# Side-chain replacements in a minibinder against a putative RNA ligase from Rosa

The target is a putative RNA ligase/cyclic nucleotide phosphodiesterase from Rosa, or possibly one domain of it.

Target sequence: MPSQEQEALEAFKDAQEMHMYAVWALPPTHVLPRIKTVMEGLRAEFGGPEIEPHITVLGSMLRTEEDTIQQFKDACNIITRFECNVDLIETSRFFYQCLWGEIGRFVRIFEHTFPCCPHLSLLYGYLTDEEKKRAKEKVTTIDEGFASLSFDVTRFVLCKMNIQDKSQHSWEKILAIDLQP

Starting binder: MKRFNFNPEGQARERKEQIRELQRIYETIRNRMPDSPEKEELLKEIKELLGIAEEIYAEQLEAIRRRQ

Here is the predicted structure of the unmutated complex.
Amino acid sequence: MPSQEQEALEAFKDAQEMHMYAVWALPPTHVLPRIKTVMEGLRAEFGGPEIEPHITVLGSMLRTEEDTIQQFKDACNIITRFECNVDLIETSRFFYQCLWGEIGRFVRIFEHTFPCCPHLSLLYGYLTDEEKKRAKEKVTTIDEGFASLSFDVTRFVLCKMNIQDKSQHSWEKILAIDLQP
Amino acid sequence: MKRFNFNPEGQARERKEQIRELQRIYETIRNRMPDSPEKEELLKEIKELLGIAEEIYAEQLEAIRRRQ
């Protein structure tokens, strides 16, 4: 059995090697202006930092970088391109999911069912319940059909995150992989 | 080496495991490392990560409940 000091040292080393990662699906280029228009309209009223449009497929994972890169490559090798759509507009208390679109109909991976809860954040921030209600209504005002928007997903990105950096300037795209046809 | 889990309940289980692991690391460092400014900085960092992870976990559970 390791000594108490050895256990503390190992825990210290483990904590230093772990980082936060997320897996993003990128909306195709032709959809980006429509998503950005909604995001810009929301920020004009409610504030918050600019968001690069993305769907969070796997949210903040605390892992080592080497393992995460390998698992990202392995996962992308078995996922085929698929169609997805915005189903609902929701709110939460979480800064990075203040107002977000729930992504429905994540198409089955070719040989596997993979039910997931992906989301498209539209606004980062802390809003009151009243403000959240107005923000949801504003999505429809800016873009009447946004909650039925659909598009093909062909590309995943592995992102190294610093959740404490709300400006997102230190966030880093580690690797992008085009999904198989 | 742990494969990615795309299942929402599986993701929530992984988050709970990560929280438990961070709690274990925090307590081990707090109880067993000699006092130092380095120790205090690391404990502060881990506690902040725990707070964020717990917030995310709560939202994951809420999202699962909405789908049921």
């Amino acid at each position: 059995m390791p000594s108490q000091e050895q256990e503390a040292l190992e825990a210290f080393k483990d904590a230093q090697e772990m980082h936060m990662y997320a897996v993003w699906a990128l909306p195709p280029t032709h959809v980006l202006p429509r998503i950005k228009t909604v995001m810009e309209g929301l920020r004009a009223e409610f504030g918050g930092p600019e968001i690069e449009p993305h769907i969070t497929v796997l949210g903040s994972m605390l892992r080592t970088e080497e393992d995460t890169i390998q698992q990202f490559k392995d996962a992308c090798n078995i996922i085929t391109r698929f169609e997805c759509n915005v189903d609902l507009i929701e709110t939460s208390r979480f800064f990075y999911q203040c107002l977000w679109g729930e992504i429905g109909r994540f198409v089955r991976i070719f040989e596997h069912t993979f039910p997931c809860c992906p989301h498209l954040s539209l606004l980062y921030g802390y809003l009151t319940d009243e403000e959240k209600k107005r923000a949801k209504e504003k999505v429809t005002t800016i873009d009447e059909g946004f909650a039925s928007l659909s598009f093909d997903v062909t590309r995943f990105v592995l992102c190294k995150m610093n959740i404490q950096d709300k400006s997102q300037h230190s966030w880093e795209k580690i690797l992008a992989i085009d999904l198989q046809p | 080496m742990k494969r990615f889990n795309f299942n929402p309940e599986g993701q929530a289980r992984e988050r709970k495991e990560q929280i438990r692991e961070l709690q274990r690391i925090y307590e081990t460092i707090r109880n067993r490392m000699p006092d130092s400014p380095e120790k205090e900085e690391l404990l502060k960092e881990i506690k902040e990560l725990l707070g964020i992870a717990e917030e995310i976990y709560a939202e994951q559970l809420e999202a699962i409940r909405r789908r049921q």

All structures and binding effects described here are computed predictions, not measurements.

## Helix 2 and the N-terminal loop

Trial 1 makes the replacement E55D in binder helix 2, where Glu55 rests against target Phe94. Predicted affinity is about the same, and the starting design remains the parent, the best design so far. The shorter aspartate only grazes Phe94, which suggests that close packing here contributes little.

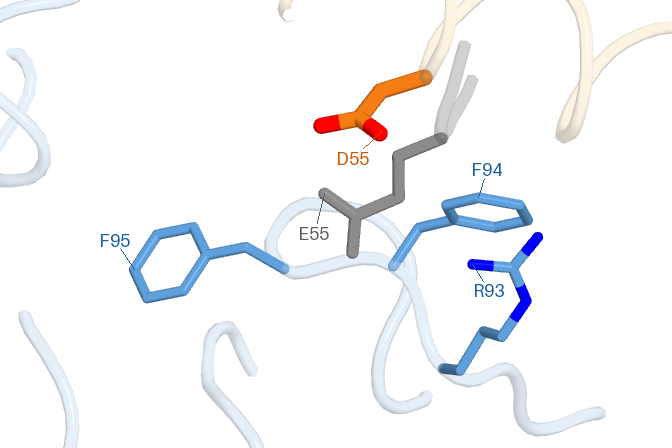
E55D near target Arg93, Phe94 and Phe95, with the old side chain gray, the new one orange and target residues blue. These views use one predicted model apiece and draw its polar contacts as dashes; the discussion ignores those that don't recur across predictions.

Trial 2 combines K2R, P8T and L42F. Binder Lys2 forms a backbone hydrogen bond with target Arg63, Pro8 in helix 1 lies against target Pro115, Cys116 and Cys117, and Leu42 in helix 2 meets target Phe12. The variant ties with the parent in the prediction and is not kept. Arg2 preserves the hydrogen bond, Thr8 only brushes Pro115, and Phe42 reaches target Leu9 as well as Phe12. Gains and losses may cancel.

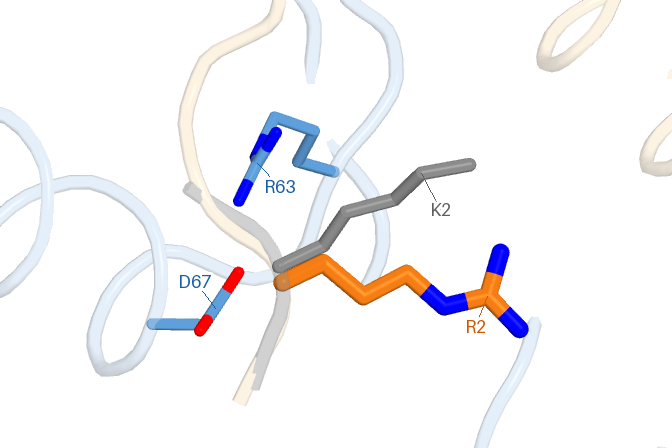
K2R beside target Arg63 and Asp67.

Trial 3 pairs F4I with Q18K. Binder Phe4, in the N-terminal loop, sits in a largely hydrophobic pocket formed by target Val23, Leu58, Met61, Arg63, Thr68, Gln71 and Phe72. Gln18 in helix 1 is at the edge of target Leu62. The pair is predicted to weaken binding and is dropped. The variant cannot be placed reliably on the target, and the effects of the two replacements cannot be separated.

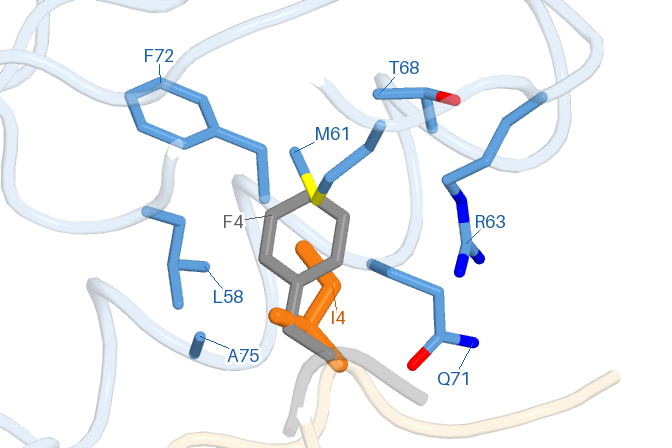
F4I among target Leu58, Met61, Gln71, Phe72 and their neighbors.

Trial 4 replaces the same pocket residue alone, with F4V. The variant scores far below the parent in the prediction. Again no dependable binding geometry emerges; valine may be too short to anchor this loop in the pocket.

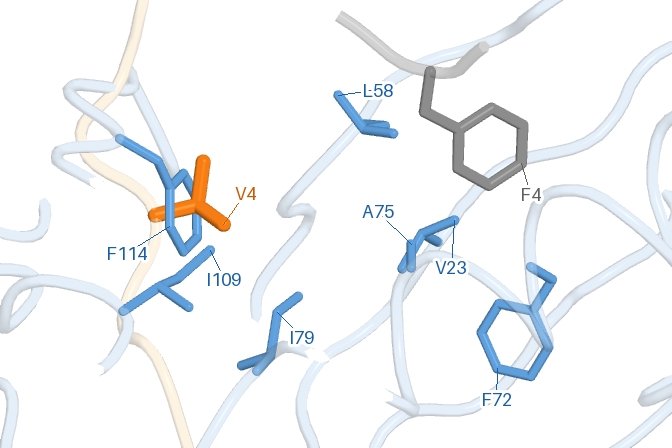
F4V laid onto the parent's pose, near target Val23, Leu58 and Phe72.

## Contacts along the two helices

Trial 5 introduces T28M in helix 1, where the threonine contacts target Ala8. The predicted ranking hardly moves, so the parent stays. Methionine spreads across target Glu7, Ala8 and Ala11, and binder Ile29 gains contact with target Phe12, while binder Pro8 leaves target Cys117. The broader packing brings no evident benefit.

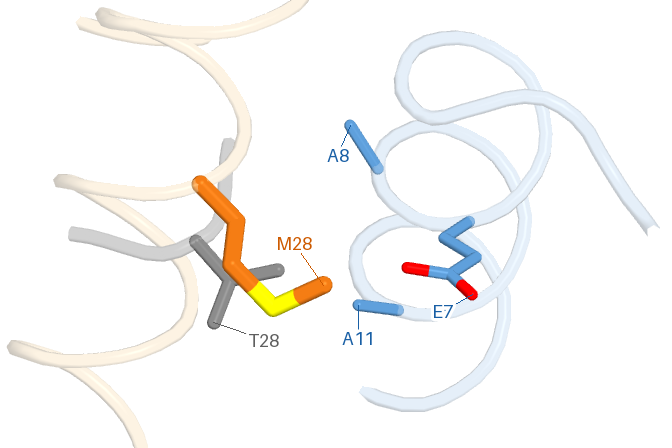
T28M against target Glu7, Ala8 and Ala11.

Trial 6 combines P8I, Q18M and R67I. In the parent, Pro8 covers target Pro115 to Cys117, Gln18 grazes target Leu62, and Arg67, at the end of helix 2, leans on target Cys117. Predicted affinity is essentially unchanged, and none is retained. Both isoleucines contact Pro115 and Cys117, Ile8 adds a backbone hydrogen bond with Pro115, and Met18 settles against Leu62. These sites appear to tolerate extra hydrophobic surface without rewarding it.

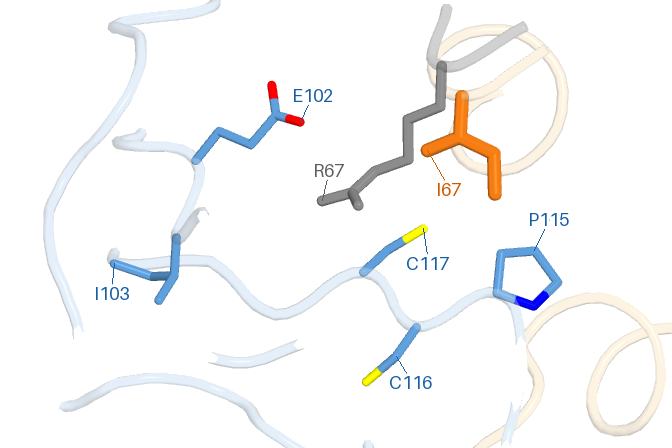
R67I near target Pro115, Cys116 and Cys117.

Trial 7 brings together P8M, Q11W and E55W. Besides Pro8 on the target's Pro115 loop and Glu55 on target Phe94, this involves Gln11 of helix 1, which lightly touches target Leu58. The variant comes out behind in the prediction and is discarded. Trp11 packs against target Leu58 and Met61, and Trp55 against target Phe94, Tyr96 and Ile163, while Met8 holds only Cys116. Binder Glu14 gains a salt bridge with target Arg63, but binder Lys2 loses its hydrogen bond to that residue and Met1 leaves target Asp67. The added bulk may displace the N-terminal loop.

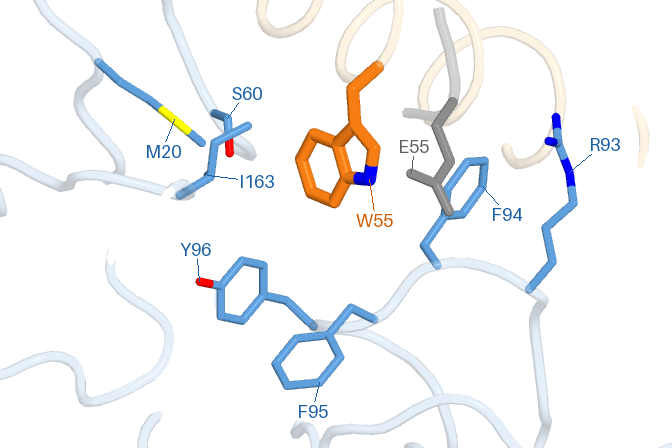
E55W among target Phe94, Tyr96 and Ile163.

## The binder's terminal regions

Trial 8 tests N5L with Q11I, at loop and helix 1 positions that each make slight contact with target Leu58. Predicted affinity is lower, and the parent is unchanged. No trustworthy model of the complex results, so contacts offer no explanation.

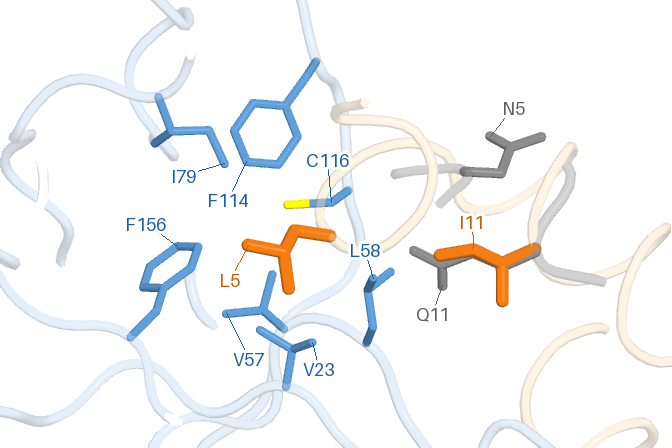
N5L and Q11I laid onto the parent's pose, near target Val57, Leu58 and Phe114.

Trial 9 makes R67L alone, where the arginine meets target Cys117. It ranks level with the parent in the prediction and is set aside. Leucine keeps that contact, and neighboring binder Arg66 gains a hydrogen bond to target Gln97. A positive charge at position 67 seems dispensable.

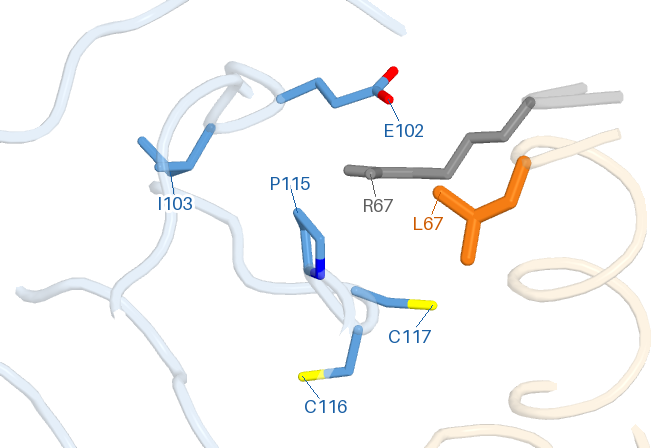
R67L beside target Pro115, Cys116 and Cys117.

Trial 10 pairs M1G with R3P in the N-terminal loop. Met1 lies on target Asp67, Gln70 and Gln71, while Arg3 skims target Arg63, Gln71 and Asp74. The pair is predicted to strengthen binding, and this variant becomes the parent. Both new residues make only faint contact, so added packing does not explain the gain. Proline may stiffen the loop, or removing an arginine near target Arg63 may ease repulsion, but neither replacement is tested alone.

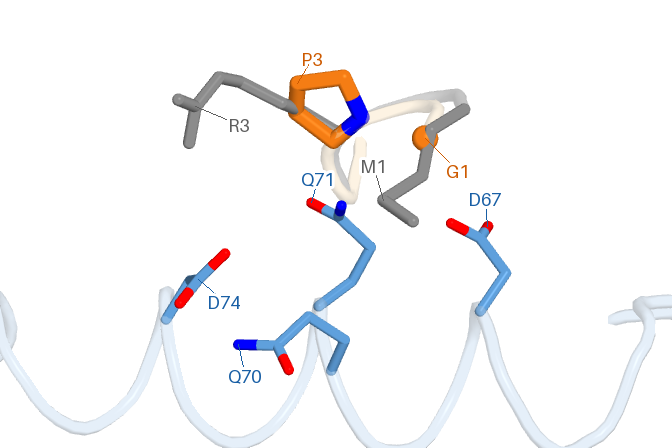
M1G and R3P near target Asp67, Gln70, Gln71 and Asp74.

Trial 11 applies F4I to this new parent, in which Phe4 still fills its pocket. The variant ranks higher in the prediction and is carried forward. Ile4 contacts a narrower patch, target Met61, Gln71 and Phe72. Elsewhere, binder Gln11, Leu22 and Ile56 gain packing on target Leu58, Phe12 and Met20, respectively, while binder Arg15 loses its hydrogen bond to target Ser60. A somewhat smaller anchor may let the helices settle differently. The contrast with trial 3 could reflect either the altered loop or the absence of Q18K.

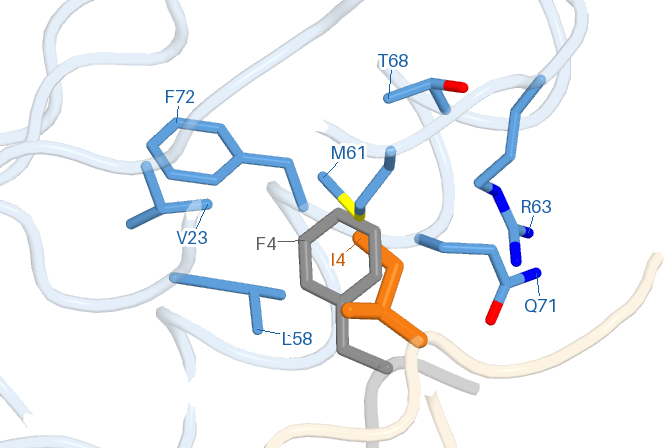
F4I in the pocket lined by target Met61, Gln71 and Phe72.

## Around the target's first helix and Phe94

Trial 12 combines R32E, E45Q and Q60H. Arg32 in binder helix 1 hydrogen-bonds to target Gln4. In helix 2, Glu45 rests on target Phe12 and hydrogen-bonds to target Gln16, while Gln60 grazes target Ser60. The variant comes out ahead in the prediction and becomes the parent. Glu32 gives up its hydrogen bond, Gln45 keeps both interactions without the charge, and His60 packs on target Gly59 and hydrogen-bonds to the Ser60 backbone. The histidine is a plausible contributor, although its effect is not isolated.

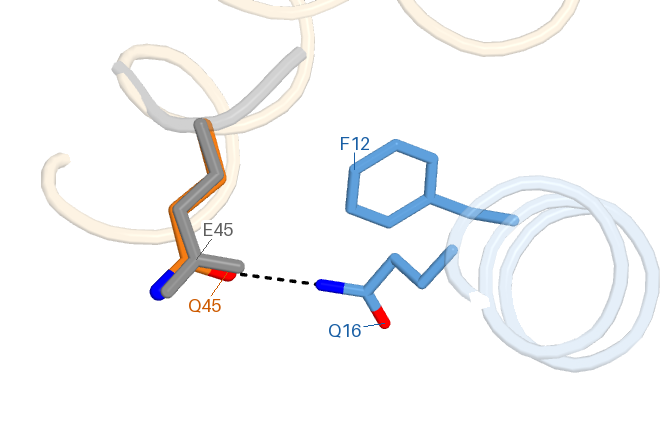
E45Q beside target Phe12 and Gln16.

Trial 13 pairs P3E with A58G. Binder Pro3 now forms a backbone hydrogen bond with target Arg63, and Ala58 in helix 2 contacts target Phe94. Predicted affinity is much lower, so both are rejected. The binder adopts a different pose, with Glu3 faintly touching target Phe106 and Gly58 making no consistent contact. Both replacements free the backbone, which may loosen the loop and the helix.

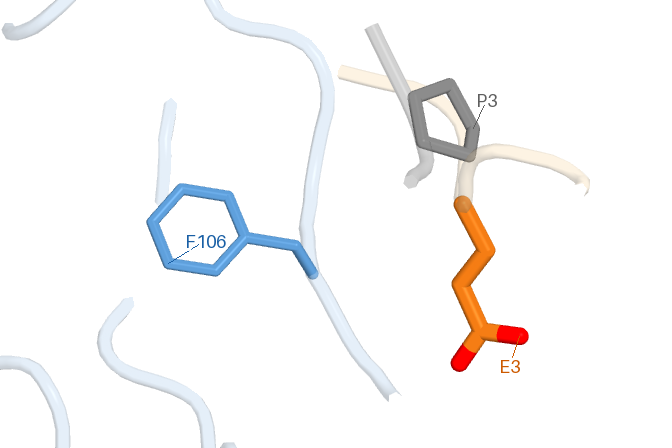
P3E near target Phe106, with the parent laid onto the variant's pose.

Trial 14 combines R24F, I52A and A58Q. Arg24 in helix 1 forms a salt bridge with target Glu7, Ile52 in helix 2 packs on target Met20 and Gln164, and Ala58 meets target Phe94. The set is predicted to weaken binding sharply and is not kept. Phe24 cannot form the salt bridge and Ala52 scarcely reaches Met20, whereas Gln58 stays on Phe94. The lost charge pair and lost packing are both plausible causes.

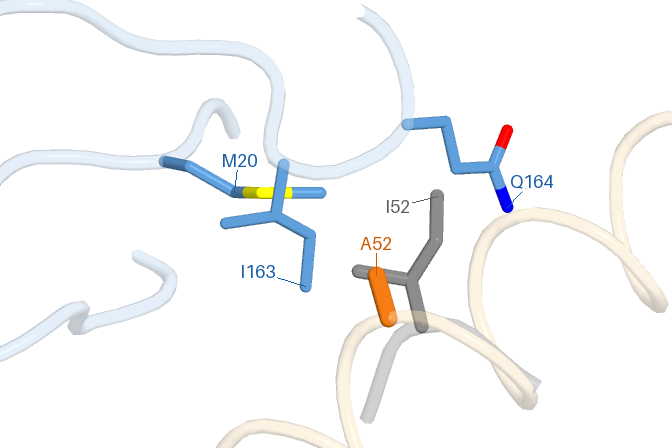
I52A near target Met20, Ile163 and Gln164.

Trial 15 makes I46T in helix 2, where the isoleucine packs against target Phe12. The variant scores far below the parent in the prediction and is dropped. Threonine still touches Phe12, but binder Leu22 loses contact with that ring, and binder Gln18 with target Met18. A smaller, polar side chain probably disrupts the hydrophobic cluster that both binder helices form around Phe12.

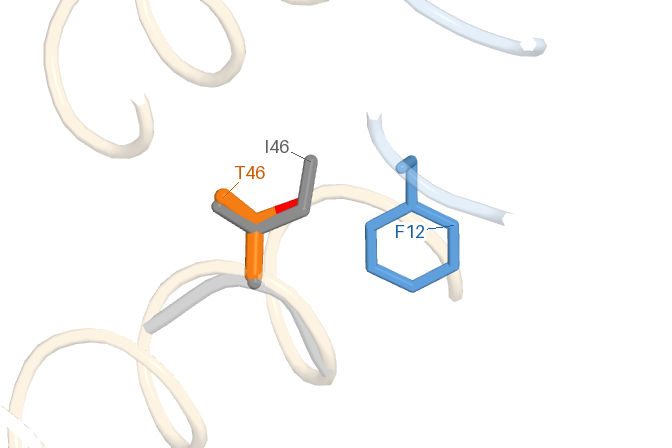
I46T against target Phe12.

## The interface as a whole

The best design comes from trial 12 and carries M1G, R3P, F4I, R32E, E45Q and Q60H. It ranks far higher than the starting binder in the prediction, with a confidently modelled interface.

Final binder: GKPINFNPEGQARERKEQIRELQRIYETIRNEMPDSPEKEELLKQIKELLGIAEEIYAEHLEAIRRRQ

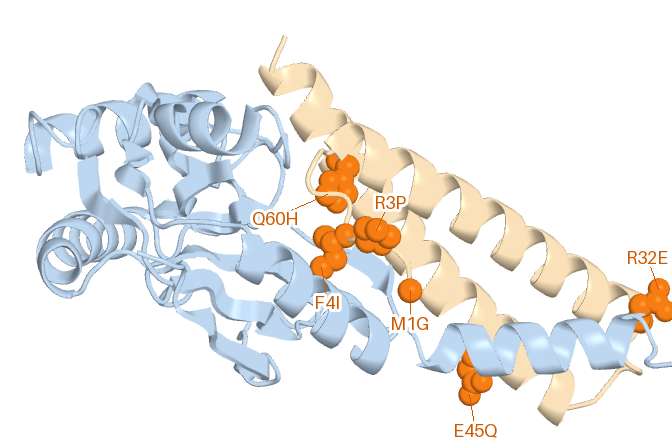
The final complex, with the target pale blue, the binder pale orange and side chains that differ from the start as orange spheres.

The predictions favor a hydrophobic cluster around target Phe12, built from binder Leu22, Ile25, Leu42 and especially Ile46. They also favor a hydrophobic loop anchor at position 4, against target Met61 and Phe72: isoleucine is preferred when Gly1 and Pro3 precede it, whereas valine fares poorly in the starting loop. Binder Phe6, never replaced, packs on target Val23, Leu58 and Phe114.

Evidence from combined replacements supports keeping binder Arg24 opposite target Glu7, the bulk of Ile52 on target Met20, Ala58 beside target Phe94, and a hydrogen-bonding His60 at the target Ser60 backbone. Extra hydrophobic surface at binder positions 28 and 67 brings no predicted gain. The predictions disfavor a small polar residue at position 46, loss of Pro3 together with a glycine in helix 2, and bulky side chains placed at positions 8, 11 and 55 at once.